The binder covers a patch of Group-specific protein where the target's N-terminus, a mid-chain stretch of helix and loop, and its C-terminal helix meet. Leucines and valines make much of this surface hydrophobic, with charged residues nearby.

Target sequence: MNNGLKFKIFELHCLVQKTYSDIKIACDIAIYQENTSKYLISLGFLNKSYMTYIEAKRFYRENEELVSVEFDNFFDMYDKLENELKQVISTEDKNPSLLHSRLDQFQQKVENINDLIKVLQNAR

Starting binder, a nanobody: QLQLVESGGGLVQAGGSMRLSCAASGSIINDLMGWHRQAPGKQRELVAAIVSRIIDYDDSVKGRFTISRDNTKNTVYLQMNSLKVEDTAVYYCARQHIKDPDKVYWGQGTQVTVSS

The predicted pose of the binder on its target:
């Protein structure tokens, strides 16, 4: 992998991982914690994740050589997960089974990116 | 059982063009497809690779070579333009599944010779 592409892939992957980490925390709080303040705490992590997501999306749009099905799927699935989490938070949904399913689907998209990056690194 | 069959090699004058093809026996949609080359007395080196829509070129061929693929025909191509004598090598097609990147499948190779 040439040095220019290597730097850009690394930057986007770091943004993807941080975006994922923060929304996973937000979802886990909304799903598994039992206290009434969980929705506000979850929203805090969602907002943190969204700031990184916007940065990732801008970086992706500025770098045409990174366009891939795996990254497209990540951004599309993030939108679905974010919308479901906002619904759970706003309605204080006590049984968020669809959120759990959306989080599982989103984790699969992140793993596909991890696999893509690994095969690119091994091609040399 | 995976098979890769290269074609399109041969003799060409410097400044000329040539297109290599690599037909795979199964779907390549989830694979990294690559072209490597080995000149006499040198180690095999990556020339170009494509996975999803991401393309990686060696600096020595950037702007002169183009990798592409046709997922409906399970075929990957290397269009080589502005050929130089130093491009003379045996060119190998390579295939790696994204989910099993440590296992590389190689074609038999096709000779490309660039004459001055």
């Amino acid at each position: 992998m040439n040095n220019g592409l290597k730097f850009k892939i690394f930057e986007l992957h770091c943004l993807v991982q941080k975006t994922y980490s923060d929304i996973k925390i937000a979802c886990d709080i909304a799903i598994y914690q039992e206290n009434t303040s969980k929705y506000l705490i979850s929203l805090g992590f969602l907002n943190k994740s969204y700031m990184t997501y916007i940065e990732a999306k801008r970086f992706y749009r500025e770098n045409e050589e990174l366009v891939s099905v795996e990254f497209d799927n990540f951004f599309d699935m993030y939108d679905k997960l974010e919308n479901e989490l906002k619904q759970v938070i706003s309605t204080e949904d006590k049984n968020p089974s669809l959120l759990h399913s959306r989080l599982d689907q989103f984790q699969q998209k992140v793993e596909n990116i991890n696999d893509l990056i690994k095969v690119l690194q091994n091609a040399r | 059982q995976l098979q890769l069959v290269e074609s399109g090699g041969g003799l060409v004058q410097a400044g000329g063009s040539m297109r290599l093809s690599c037909a795979a026996s199964g779907s390549i949609i989830n694979d990294l497809m690559g072209w490597h080359r080995q000149a006499p007395g040198k180690q095999r080196e990556l020339v170009a690779a494509i996975v999803s829509r991401i393309i990686d070129y060696d600096d020595s061929v950037k702007g002169r070579f183009t990798i592409s693929r046709d997922n409906t025909k399970n075929t990957v191509y290397l269009q080589m333009n502005s050929l130089k004598v130093e491009d003379t090598a045996v060119y190998y097609c390579a295939r790696q599944h994204i989910k099993d990147p440590d296992k590389v499948y190689w074609g038999q190779g096709t000779q490309v010779t660039v004459s001055s």

Numbering is sequential along each chain and follows no antibody scheme. All structures and outcomes here are computed, and no binding is measured. Each trial makes one edit to the running best, initially the starting nanobody.

## Trial 1: I98->D

Q: What does I98->D do in the binder's CDR3?

A: Predicted affinity falls sharply. I98 rests against target D115, so an aspartate here probably sets two negative charges side by side. The variant cannot be placed reliably, which leaves its contacts unknown.

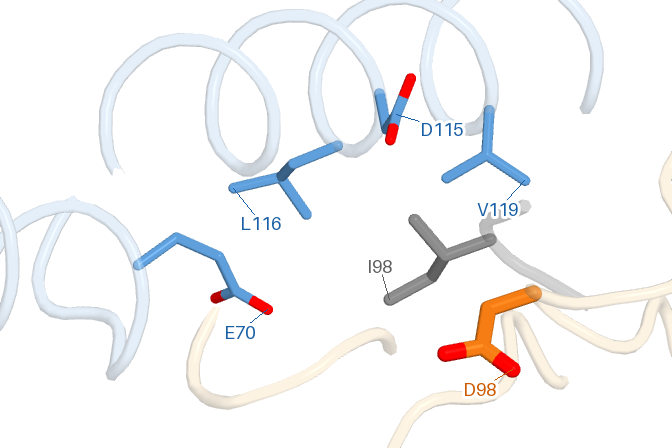
I98->D overlaid on the earlier pose, with the old side chain gray, the new one orange, and target E70, D115, L116 and V119 blue. Each close-up shows one of several predicted models, with close polar atoms joined by dashes; only those that persist from model to model count as bonds in the text.

## Trial 2: P101->F

Q: How does P101->F, also in CDR3, fare?

A: It scores far below the running best. P101 lies against target K118 and V119, while the variant has no dependable pose. Phenylalanine may be too bulky, or the loop may need proline's rigidity.

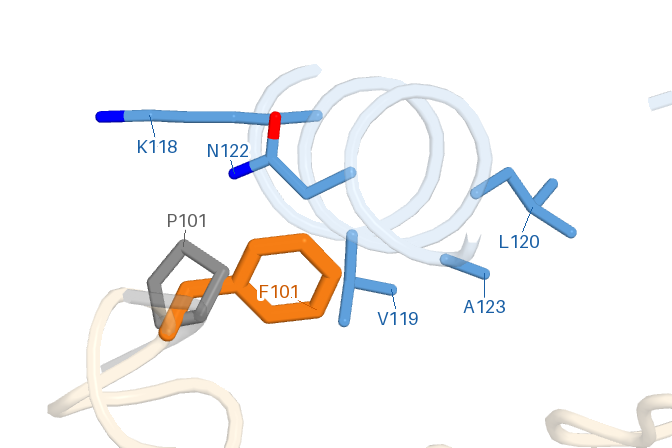
P101->F overlaid on the earlier pose, near target K118, V119 and N122.

## Trial 3: D58->M

Q: What follows from D58->M in CDR2?

A: The calculation strongly disfavors it. D58 has no consistent partner on the target and the variant's placement is uncertain, so contacts do not explain the loss.

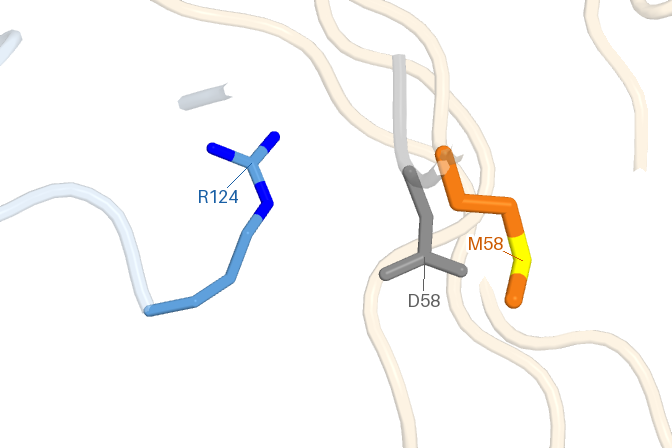
D58->M with target R124.

## Trial 4: I54->M

Q: How does I54->M in CDR2 compare?

A: It is inferior by the score. I54 nestles against target L5, S68 and L120, and methionine leaves the binding mode unclear. A flexible, unbranched chain may fill this space less snugly.

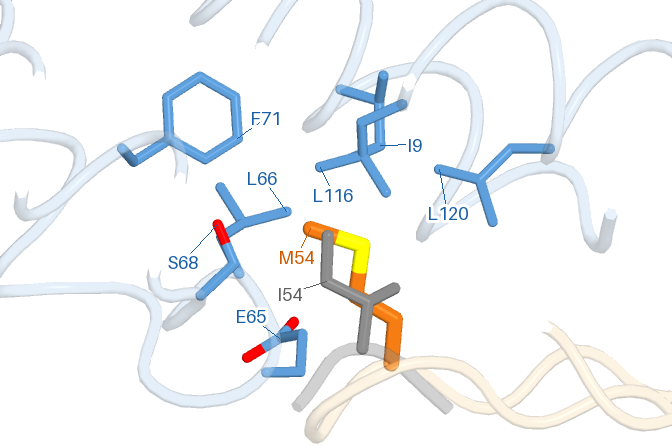
I54->M with target L66, S68 and L120.

## Trial 5: Q96->D

Q: What happens with Q96->D in CDR3?

A: Predicted affinity decreases steeply. Q96 touches target V119, and the variant finds no convincing fit. Burying a charge beside that valine is probably costly.

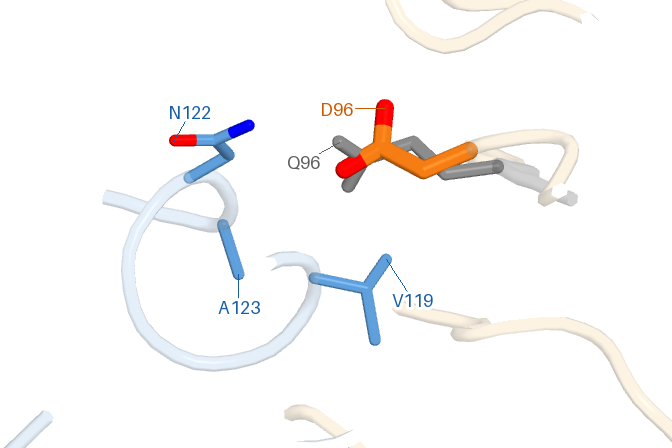
Q96->D overlaid on the earlier pose, near target V119, N122 and A123.

## Trial 6: I54->L

Q: Does I54->L, a swap between isomers, matter?

A: Yes, it scores far below the running best, with no reliable pose. Leucine is similarly hydrophobic but branches farther out, which suggests that shape matters against target L5 and L120.

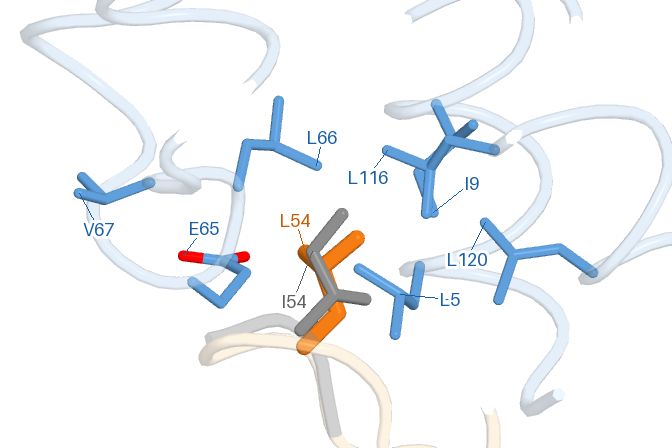
I54->L with target L5, L66 and L120.

## Trial 7: D56->Y

Q: Where does D56->Y in CDR2 rank?

A: It is far inferior by the score. D56 hydrogen-bonds to the backbone of target M1 and N2 and to the N2 side chain, and touches M1 and L5. The variant's pose is unresolved, and a large ring probably cannot reproduce those bonds.

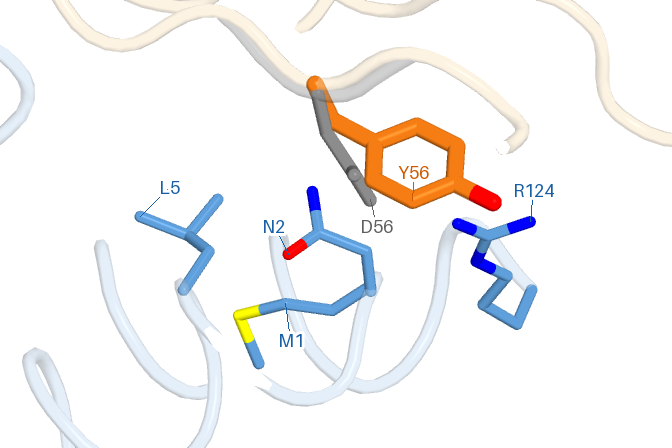
D56->Y overlaid on the earlier pose, near target M1, N2, L5 and R124.

## Trial 8: D56->G

Q: What about D56->G, which removes the side chain?

A: Predicted affinity falls a long way, and no clear pose emerges. Since both large and tiny replacements lose, aspartate's bonds to the target's N-terminus seem to be what matters.

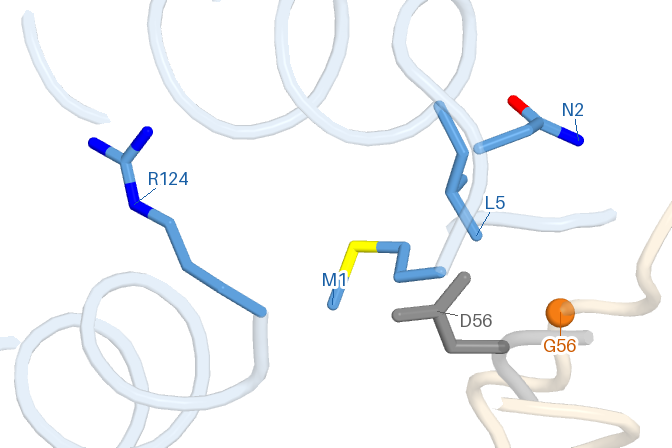
D56->G with target M1, N2, L5 and R124.

## Trial 9: Q96->L

Q: What does Q96->L do in CDR3?

A: Predicted affinity rises, and the edit joins the running best. Where glutamine meets target V119, leucine lies against N122 and A123. Binder I98 gains contact with target L116 and V119, and the binder's framework H36 gains a hydrogen bond to the backbone of target A123. A nonpolar side chain may seat the loop better on this helix.

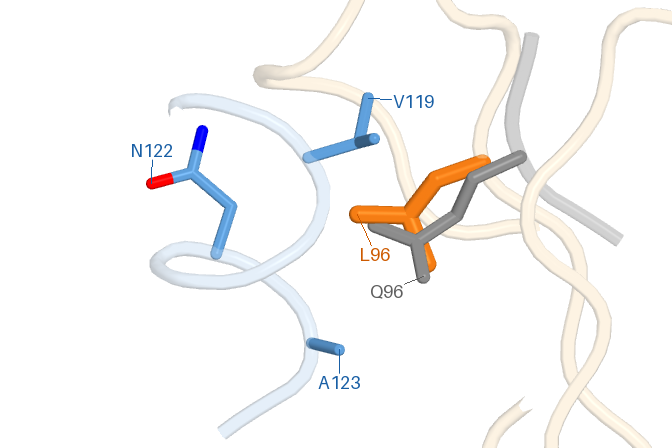
Q96->L with target V119, N122 and A123.

## Trial 10: I54->F

Q: How does the aromatic edit I54->F fare?

A: It is heavily disfavored by the calculation. In the running best, I54 sits among target L5, L66, S68 and L120. The variant cannot be positioned with confidence, perhaps because the ring crowds that space.

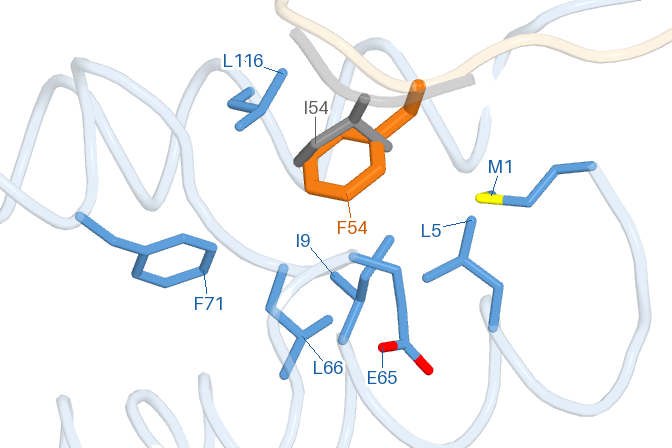
I54->F with target L5, I9, L66 and F71.

## Trial 11: I55->V

Q: What is the effect of I55->V, one carbon less in CDR2?

A: Predicted affinity decreases greatly. Both side chains only graze target L5, yet binder L96 loses contact with target A123, and binder K99 loses its hydrogen bond to target N112. The effect looks indirect, possibly through loop shape.

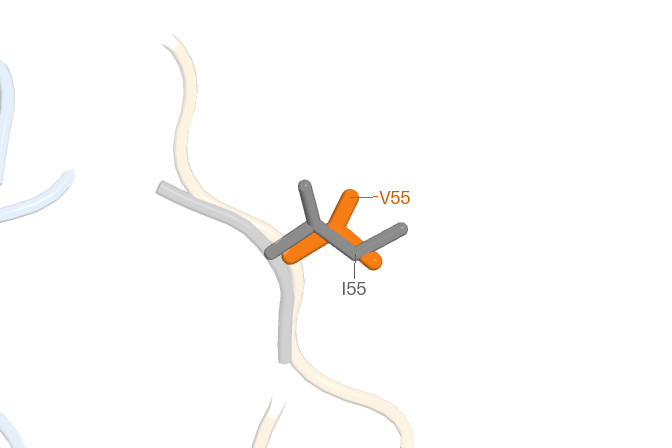
I55->V, with no target residue near enough to draw.

## Trial 12: S52->Y

Q: How does S52->Y in CDR2 compare?

A: It scores above the running best and is carried forward. Serine hydrogen-bonds to target E70 and the V69 backbone. Tyrosine keeps only the E70 bond but spreads over target S68, V69, E70 and L116, and that added surface plausibly explains the gain.

Other contacts shift too. Binder R53 meets target E65, and binder I54 leaves target S68 while gaining a backbone-to-backbone hydrogen bond with E65. Binder L96 trades target A123 for V119, and binder K99 loses its bond to target N112.

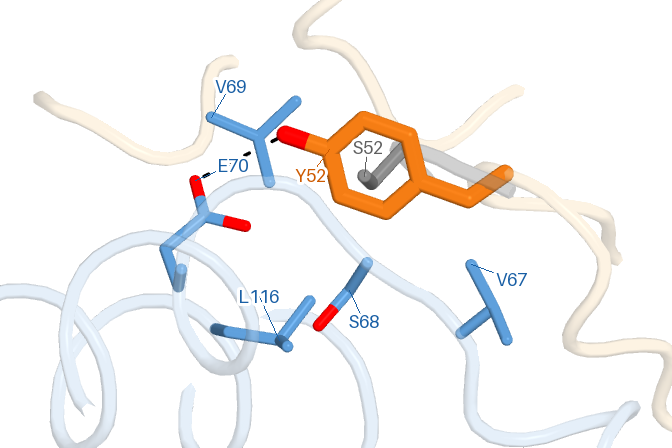
S52->Y with target S68, V69, E70 and L116.

## Trial 13: I54->Q

Q: What happens with the polar edit I54->Q?

A: Predicted affinity falls steeply. I54 lies among target L5, L66 and L120, leucines whose side chains offer an amide no hydrogen bonds. That mismatch may be why the variant has no trustworthy pose.

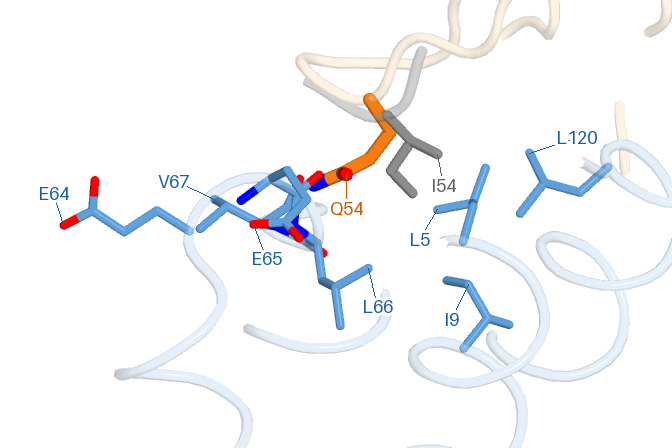
I54->Q overlaid on the earlier pose, near target L5, E65, L66 and L120.

## Trial 14: R53->Y

Q: Where does R53->Y in CDR2 rank?

A: It is far inferior by the score. Tyrosine keeps contact with target E65 and adds V67, but binder I54 loses its backbone bond to E65. Binder D56 and I98 also part from target L5 and E70, respectively. Arginine's positive charge may help hold the loop on this acidic stretch.

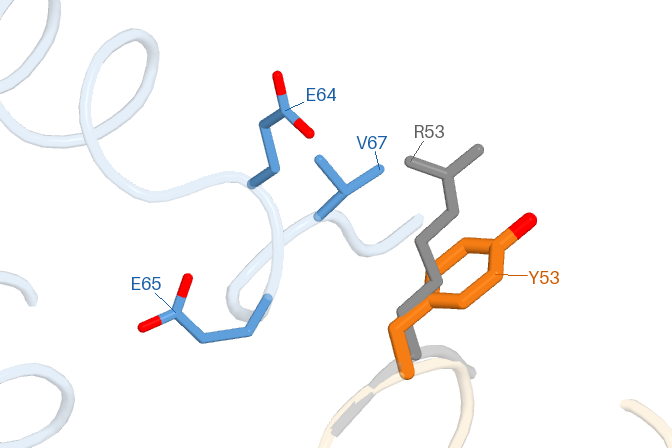
R53->Y with target E64, E65 and V67.

## Trial 15: Y57->E

Q: What follows from Y57->E in CDR2?

A: Predicted affinity increases, and E57 enters the running best. Old and new side chains both merely brush target N2 and R124, so contacts do not explain the gain. Longer-range attraction to R124 is conceivable.

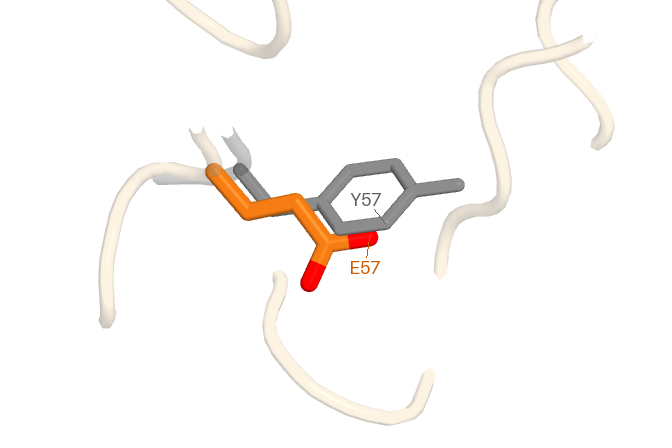
Y57->E, with no target residue near enough to draw.

## Trial 16: E57->L

Q: And E57->L at the same position?

A: It scores about level with the running best, so E57 stays. Leucine skims only target N2. An uncharged residue doing as well argues against the charge explanation, and suggests that the earlier gain comes from removing tyrosine.

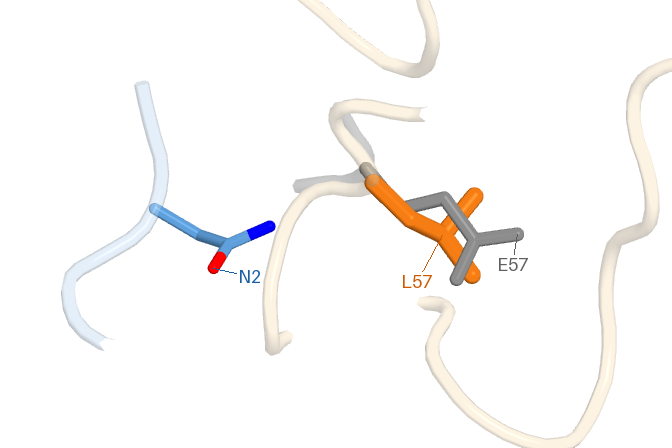
E57->L with target N2.

## Trial 17: I54->L

Q: How does I54->L fare in a binder carrying Y52, E57 and L96?

A: It scores below the running best. Leucine keeps target L5 and L66 and touches I9 and E65, but loses L120 and the backbone bond to E65. Binder D56 also loses a hydrogen bond to target N2 and contact with target L5. Different branching apparently shifts the loop.

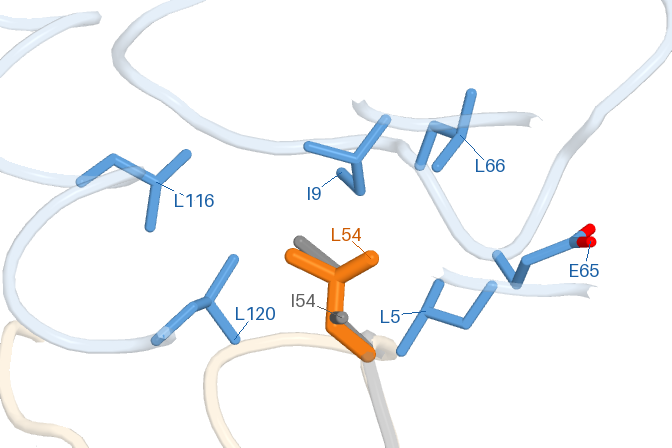
I54->L with target L5, I9, E65, L66 and L120.

## The overall best

The best design carries S52->Y, Y57->E and Q96->L. It scores far above the start, and its interface is predicted with confidence.

Final sequence: QLQLVESGGGLVQAGGSMRLSCAASGSIINDLMGWHRQAPGKQRELVAAIVYRIIDEDDSVKGRFTISRDNTKNTVYLQMNSLKVEDTAVYYCARLHIKDPDKVYWGQGTQVTVSS

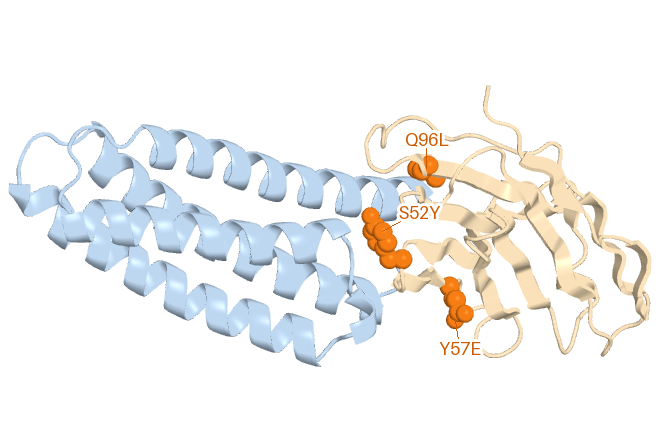
The final complex, with the target pale blue, the binder pale orange and side chains that differ from the start as orange spheres.

## What this target wants

In the binder's CDR2, the predictions favor isoleucine at 54 among the target's leucines, aspartate at 56 for its N-terminus, tyrosine at 52 across target S68 to E70, and arginine at 53 beside target E65. Binder positions 55 and 57 matter despite little contact: isoleucine is preferred to valine at 55, and glutamate or leucine to tyrosine at 57.

In CDR3, they favor nonpolar L96, I98 and P101 around target V119. Binder L32 and V51 add hydrophobic contact on the same helix, and binder D102 forms a salt bridge with target K118, though no trial tests these three.

The predictions argue against aspartate at binder positions 96 or 98, aromatic rings at 53, 54, 56 or 101, glycine at 56 and methionine at 58. At 54, even similarly sized hydrophobic substitutes are disfavored, so the side chain appears to need the right shape as well as the right chemistry.